Researcher: The target is a DUF3037 domain-containing protein from Bacteroidota.

Target sequence: MKSCIIYKTFKDEYKIVAQCETSAGYLLAVTPVFIIPVNCSDEDLFSTILKVLNNSTEKVKAPARDDFPELQKKMLIDLQEKSFTKLYTGSTSCEIRVKDKILCIYPNTLLTAGKPRDGLSWIEEDKVVIEENAVNVDNLVLQVKELLGRKYY

Starting minibinder: SNYLKEFFSNEVKEFIKELEEELKKDDDDEDKKKFIRKLKRVLQKLAENPKLESVHVEVLKIAREYLKKSDNKLVKSFLAMLRQMTRFFREDFQ

Predicted structure:
Amino acid sequence: MKSCIIYKTFKDEYKIVAQCETSAGYLLAVTPVFIIPVNCSDEDLFSTILKVLNNSTEKVKAPARDDFPELQKKMLIDLQEKSFTKLYTGSTSCEIRVKDKILCIYPNTLLTAGKPRDGLSWIEEDKVVIEENAVNVDNLVLQVKELLGRKYY
Amino acid sequence: SNYLKEFFSNEVKEFIKELEEELKKDDDDEDKKKFIRKLKRVLQKLAENPKLESVHVEVLKIAREYLKKSDNKLVKSFLAMLRQMTRFFREDFQ
Repeated sequence: MKSCIIYKTFKDEYKIVAQCETSAGYLLAVTPVFIIPVNCSDEDLFSTILKVLNNSTEKVKAPARDDFPELQKKMLIDLQEKSFTKLYTGSTSCEIRVKDKILCIYPNTLLTAGKPRDGLSWIEEDKVVIEENAVNVDNLVLQVKELLGRKYY
Repeated sequence: SNYLKEFFSNEVKEFIKELEEELKKDDDDEDKKKFIRKLKRVLQKLAENPKLESVHVEVLKIAREYLKKSDNKLVKSFLAMLRQMTRFFREDFQ
């Protein structure tokens, strides 16, 4: 399975990060983060998304609990964000998952209404589904931009 | 799904054991005792109700409430781990 998160910040940047499946069965965001301006070409956004999805193909060992504070700190440095709470309130986002030759794009909302520090959750009913072999610049970028233009919180 | 639920259950059990070891050094910490009781109730709910997401949100809530009253490194680490897991549970629901 391939996966990434795409943030569109209110400072007009896309921040795109791969997610790897861990040995515990959850997804973990992994460096590097790619940051590009929202006024990039559709081709630049497309190629960046595909590059990041290719970075997510290897499973990783689930980190020990005590390692998470440092992992989060390093991720925030690479994201160029002060906190995940500020990132979530200062952006919209979507998640891409590719499994069984199907690409799904899920827009995100807050896991808990009014509490961005609890994290994000997918909106299953608003997902976009594209067959992997039919993915191209127009259908992927158009759908990503449309979902990132929505405000669920 | 069962694999992720088992992982979560084991992490909560180990976390409780670590908190109980801390209580041996400070046995009049009533807020920590109350927090441990709430965590044990969550484990019972997980065994009775297979919805991992709702149990996960409940643990986030009680950990945040505890941290309003206490600066505890174990609880901060646990919360950091849970926040990472929350973003990815929806395809792996029980």

All structures and outcomes here are computed rather than measured, with binding judged by a model's rating of the interface.

What does p.Phe78Gly + p.Phe88Trp do to the binder?

Modeller: It is predicted to destabilize the complex greatly, leaving no reliable pose. Glycine removes the ring lying against target Arg65, while tryptophan may crowd the spot where Phe88 meets target Ile5, Gln19 and Leu27. The starting design remains the incumbent.

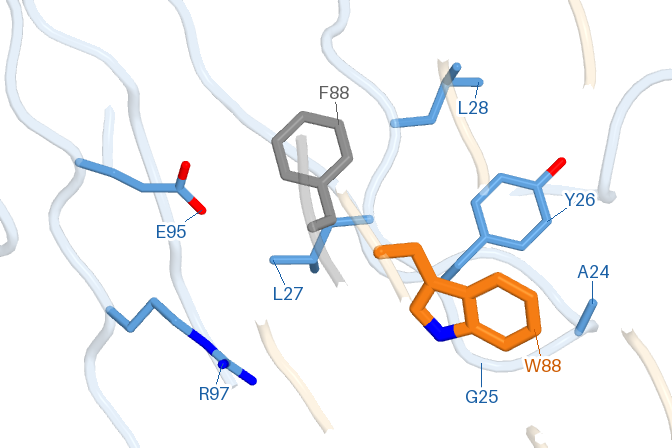
p.Phe88Trp near target Tyr26 and Leu27, with the old side chain gray, the new one orange and target residues blue. Throughout, dashed lines are the polar contacts of just the one model drawn; some don't hold up in repeat predictions, and the text doesn't count them.

Researcher: And p.Phe7Tyr + p.Glu14Tyr + p.Ala80Pro + p.Glu91Arg?

Modeller: This step comes out far behind in the prediction, with its placement uncertain. Proline probably distorts helix 4 where Ala80 rests on target Phe68 and Pro69. Arg91 also brings a positive charge where glutamate pairs with target Arg97.

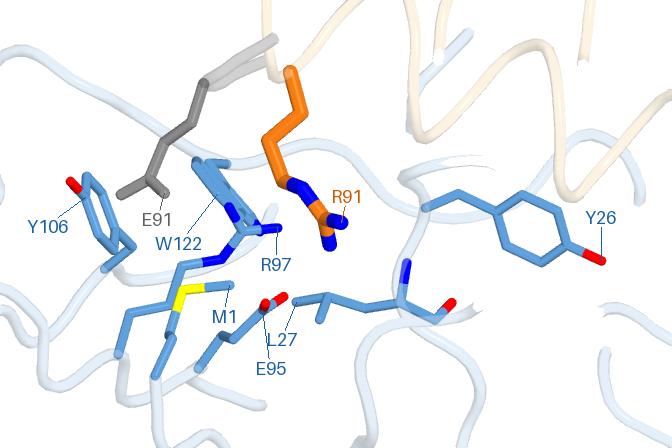
p.Glu91Arg near target Arg97, Tyr106 and Trp122.

Researcher: What about p.Leu60Lys + p.Glu91Asn?

Modeller: Computed binding goes up sharply, and this becomes the incumbent. In the loop after helix 4, Asn91 gives up the salt bridge to target Arg97 but hydrogen-bonds to target Ser121 and the Trp122 backbone. Binder Arg87 gains bonds to target Gln19 and Glu95. Lys60 only grazes target Asp118, so the rearranged polar network seems the likelier cause, though neither replacement is tested alone.

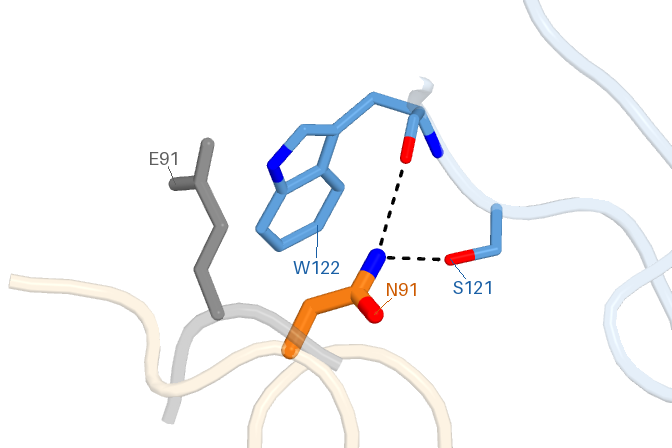
p.Glu91Asn beside target Ser121 and Trp122.

Researcher: How does p.Leu4Ala + p.Gln94Asn fare?

Modeller: It is far inferior by the score. In helix 1, alanine cannot reach target Tyr26 as leucine does. Position 94 has little contact to lose, but its neighbour Phe93 comes away from target Met1, Leu27 and Arg97. Lost packing at both ends of the binder may explain the drop.

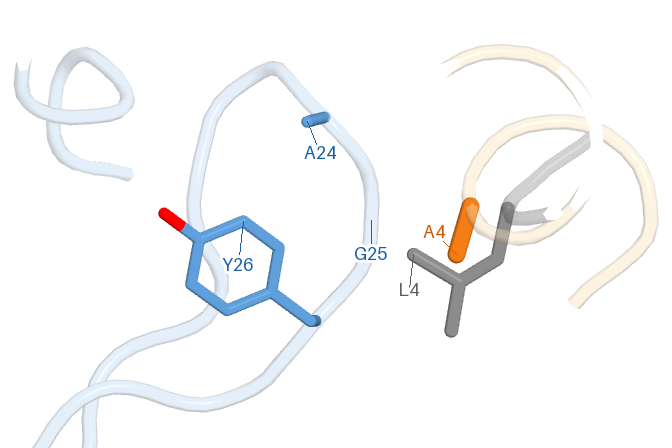
p.Leu4Ala beside target Ala24, Gly25 and Tyr26.

Researcher: And p.Lys60Tyr + p.Phe78Tyr + p.Asn91Leu + p.Gln94Asn?

Modeller: The combination underperforms badly in silico and cannot be placed with confidence. Leucine lacks the amide that suits target Ser121 and the Trp122 backbone, one plausible cost among these replacements.

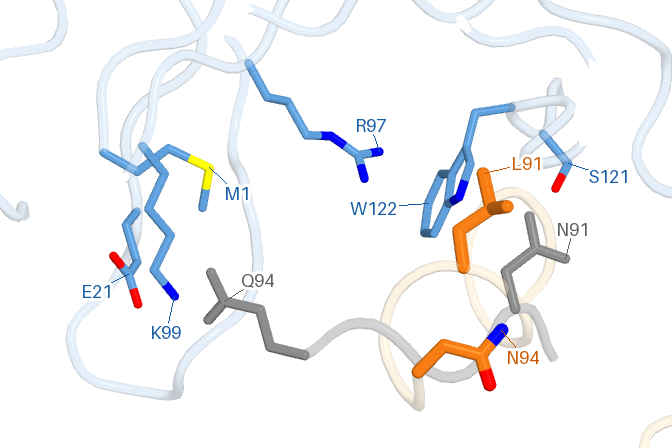
p.Asn91Leu + p.Gln94Asn near target Glu21, Lys99, Ser121 and Trp122.

Researcher: What happens with p.Glu18Asp + p.Phe88Asp?

Modeller: Computed binding goes down steeply. Asp18 keeps the salt bridge to target Arg65, which points suspicion at position 88. Aspartate there hydrogen-bonds to the backbone of target Leu27 but loses the ring's packing against Leu27 and Trp122. A charge probably suits this hydrophobic patch poorly.

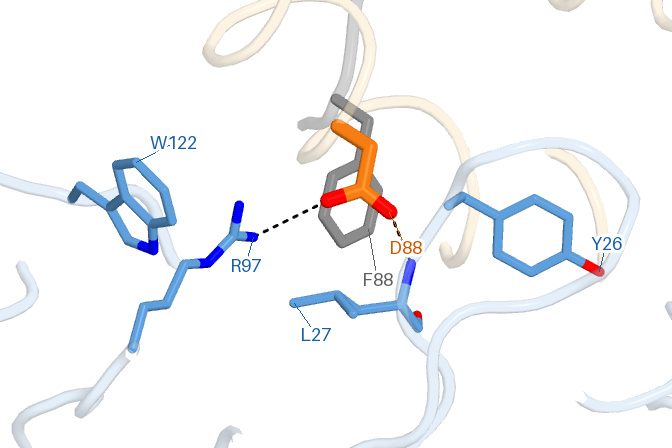
p.Phe88Asp among target Tyr26, Leu27 and Trp122.

Researcher: How about p.Glu18Trp + p.Ala80Val + p.Met81Gln + p.Arg90Ile?

Modeller: That falls far behind in the prediction, without a dependable pose. It removes the acid paired with target Arg65 and the arginine bonded to the target Leu111 backbone. Against target Phe68, branched valine and polar glutamine may also fit less well than alanine and methionine.

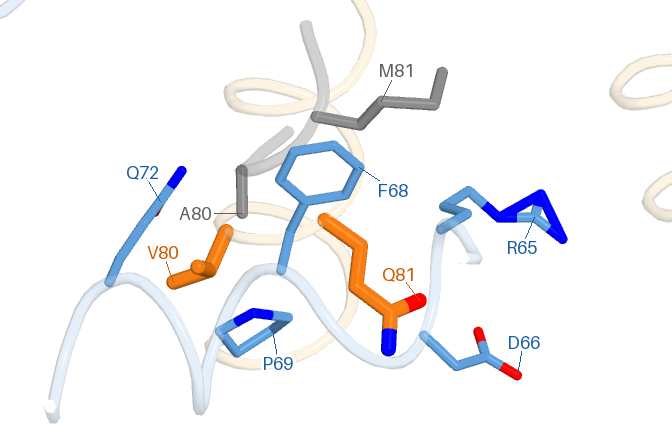
p.Ala80Val + p.Met81Gln near target Arg65, Phe68 and Pro69.

Researcher: And p.Phe7Tyr + p.Arg64Phe + p.Gln84Thr + p.Met85Val?

Modeller: This step is predicted to stabilize the complex, and all four replacements enter the incumbent. Tyr7, Thr84 and Val85 all lie against target Tyr26, and Thr84 hydrogen-bonds to target Gln72, whereas glutamine bonds to the Leu27 backbone. Phe64 sacrifices a salt bridge to target Asp118 but stays against Arg117, presumably relieving repulsion between the arginines. The credit cannot be divided.

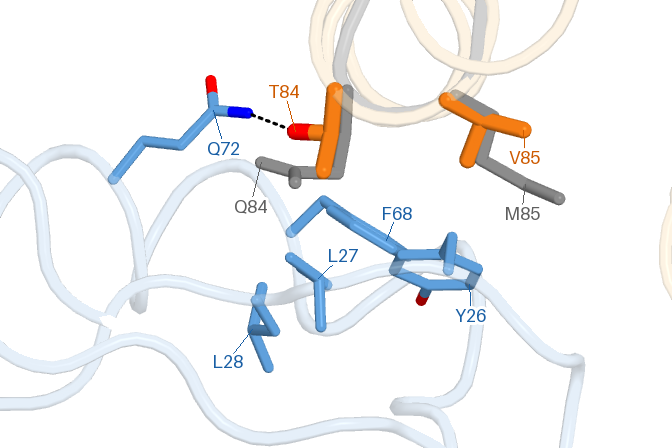
p.Gln84Thr + p.Met85Val near target Tyr26, Phe68 and Gln72.

Researcher: What does p.Leu4Phe + p.Phe15Ser + p.Val57Asn + p.Arg83Val give?

Modeller: A design much inferior by the score, whose new contacts are uncertain. In the incumbent, Leu4, Phe15 and Val57 touch target Tyr26, Arg65 and Thr112 respectively, and Arg83 bonds to the target Arg117 backbone. Losing the Phe15 ring or that bond could each be costly.

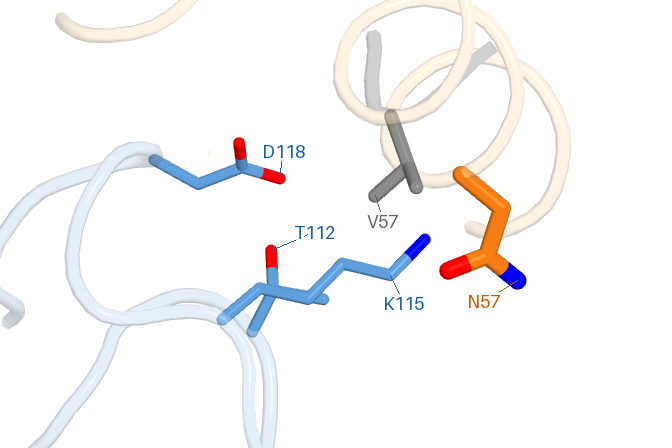
p.Val57Asn near target Thr112, Lys115 and Asp118.

Researcher: And p.Glu11Tyr + p.Met81Ala + p.Thr84Asn + p.Arg87His?

Modeller: Strong destabilization is predicted, and no clear binding mode emerges. Tyr11 and His87 are unlikely to preserve the salt bridges to target Arg65 and Glu95, and Ala81 is probably too short to fill methionine's place against target Arg65 and Phe68.

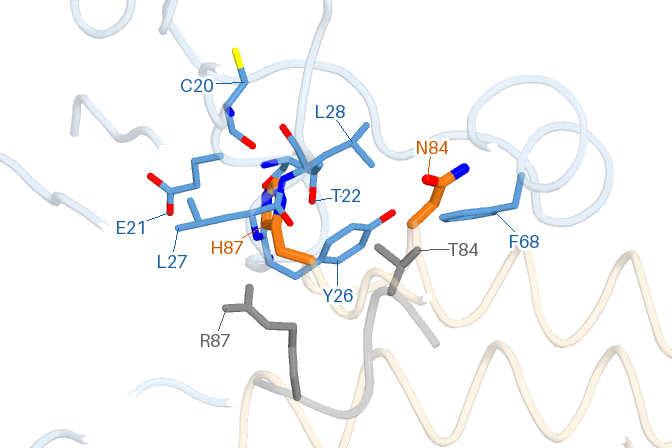
p.Thr84Asn + p.Arg87His with target Tyr26, Leu27 and Phe68.

Researcher: How does p.Glu18Lys + p.Phe64Tyr + p.Phe88Trp + p.Phe93Val compare?

Modeller: It underperforms heavily in silico, with no trustworthy pose. Lys18 reverses the charge facing target Arg65, and Trp88 again adds bulk. Val93 removes a ring nestled among target Met1, Leu27, Arg97 and Trp122. Any of these could contribute.

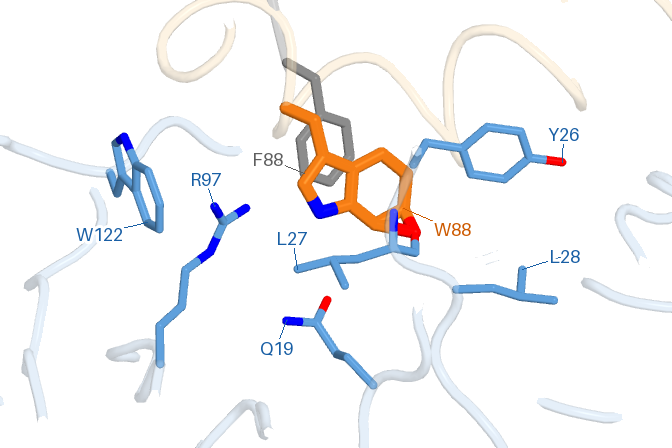
p.Phe88Trp among target Tyr26, Leu27 and Trp122.

Researcher: What about p.Tyr7Val + p.Ser77Tyr + p.Val85Leu + p.Phe93Tyr?

Modeller: Computed binding drops a long way, and the arrangement is unresolved. Binder positions 7, 85 and 93 all contact target Tyr26, so that cluster may be disturbed. Tyrosine may also be too large where Ser77 meets target Arg65 and Pro69.

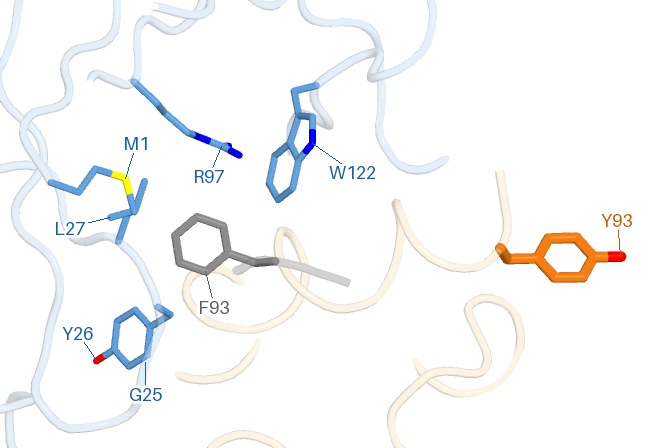
p.Phe93Tyr near target Met1, Tyr26, Arg97 and Trp122.

Researcher: And p.Tyr3Lys + p.Phe88Ser?

Modeller: The pair comes out far behind in the prediction. Lys3 gains a hydrogen bond to the backbone of target Ser23. Ser88, like aspartate earlier, bonds to the target Leu27 backbone while losing the packing against Leu27 and Trp122. These polar gains apparently cannot make up for the ring.

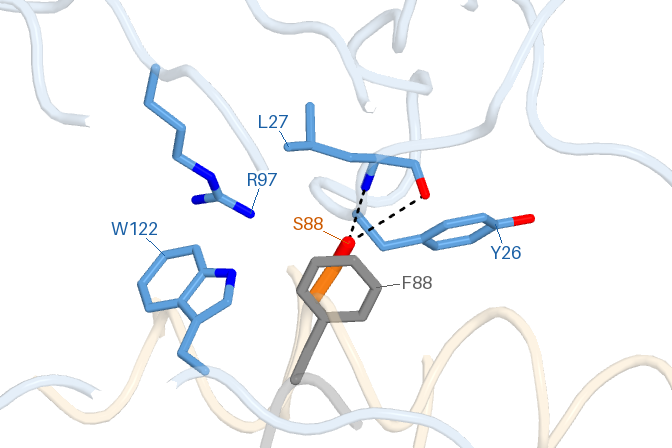
p.Phe88Ser among target Tyr26, Leu27 and Trp122.

Researcher: What follows from p.Glu18Asp + p.Phe78Gln + p.Ala80Trp + p.Arg87Leu?

Modeller: The step is far inferior by the score and yields no convincing pose. Leu87 cannot form a salt bridge with target Glu95, Gln78 takes a ring away from target Arg65, and Trp80 may collide with target Phe68 and Pro69.

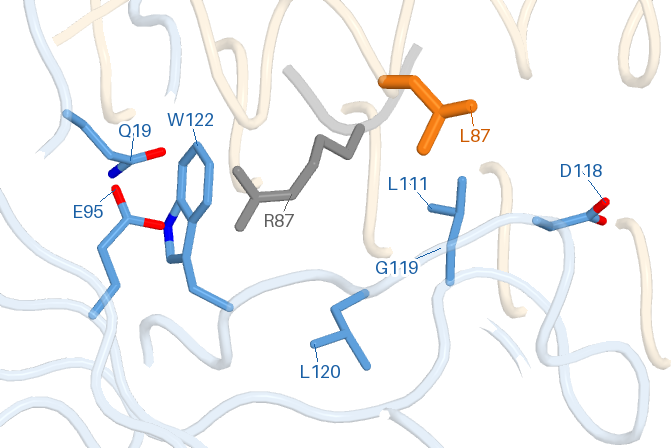
p.Arg87Leu near target Glu95, Leu120 and Trp122.

Researcher: And p.Leu4Glu + p.Glu14Phe + p.Phe64Leu + p.Leu74Met?

Modeller: It is predicted to destabilize the complex severely. Without a settled pose, the cause is unclear. Positions 14 and 74 hardly engage the target in the incumbent, whereas Glu4 puts a charge where leucine covers target Tyr26, making it one suspect.

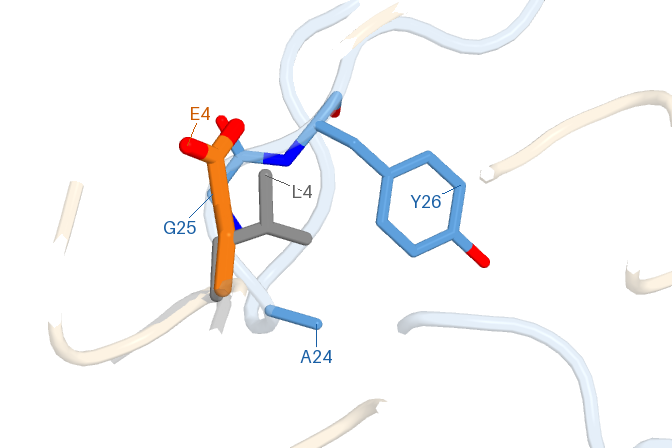
p.Leu4Glu near target Ala24, Gly25 and Tyr26.

Researcher: How does p.Phe64Asp + p.Phe88Leu do?

Modeller: It underperforms by a wide margin in silico, even though Asp64 forms a salt bridge with target Arg117. Leu88 keeps contact with target Leu27 but loses Tyr26 and Trp122. This suggests that hydrophobicity alone is insufficient there, although Asp64 may share the blame.

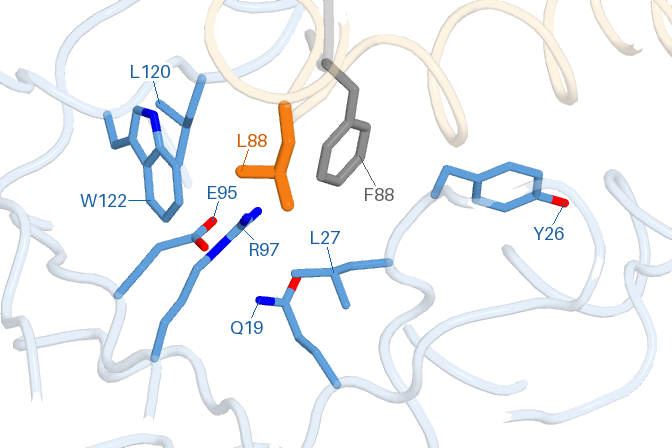
p.Phe88Leu among target Tyr26, Leu27 and Trp122.

Researcher: And p.Leu4Met + p.Val57Ala + p.Arg87Glu + p.Phe93Trp?

Modeller: Computed binding goes down greatly, and the binder shifts. Met4 still reaches target Tyr26, but Ala57 and Trp93 make no consistent contact. Glu87 hydrogen-bonds to target Tyr88 and loses the bridge to target Glu95, which may now repel it. A new bridge from binder Asp92 to target Arg97 evidently does not compensate.

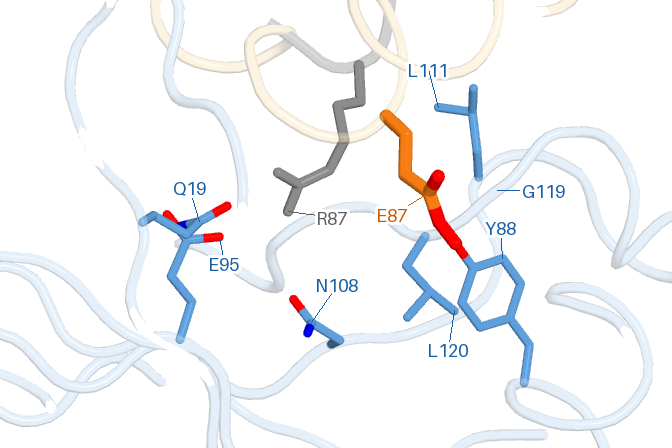
p.Arg87Glu near target Gln19, Tyr88 and Glu95.

Researcher: Which design is best overall?

Modeller: The incumbent carrying p.Phe7Tyr + p.Leu60Lys + p.Arg64Phe + p.Gln84Thr + p.Met85Val + p.Glu91Asn. It comes out far ahead of the start in the prediction, with a confidently modelled interface.

Final sequence: SNYLKEYFSNEVKEFIKELEEELKKDDDDEDKKKFIRKLKRVLQKLAENPKLESVHVEVKKIAFEYLKKSDNKLVKSFLAMLRTVTRFFRNDFQ

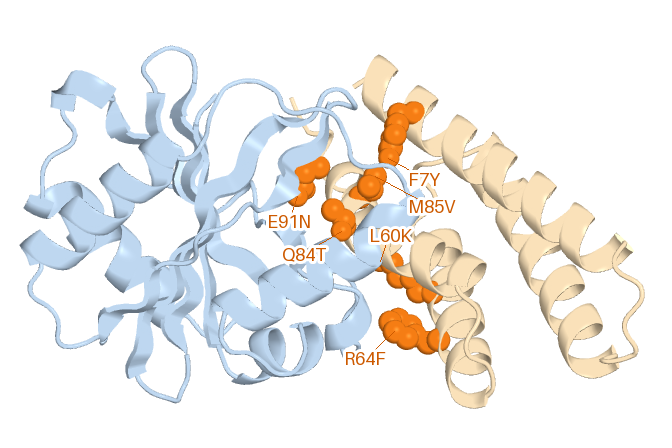
The final complex, with the target pale blue, the binder pale orange and side chains that differ from the start as orange spheres.

Researcher: What does this target want from a binder?

Modeller: Every step combines replacements, so individual preferences are inferences. The predictions favor phenylalanines at binder positions 88 and 93 against target Tyr26, Leu27 and Trp122, with Leu4, Tyr7, Thr84 and Val85 surrounding that tyrosine. Along helix 4, they favor small residues at 77 and 80 and large hydrophobic ones at 78 and 81, facing target Arg65, Phe68 and Pro69.

They also favor acids at 11 and 18 for target Arg65, arginine at 87 for target Glu95, a neutral amide at 91 for the target Trp122 backbone, and an uncharged ring at 64 beside target Arg117. They argue against proline or bulk at 80, a shortened or charged residue at 4, losing the positive charge at 87, and trading the Phe88 ring for a hydrogen bond, a smaller hydrophobe or a larger aromatic.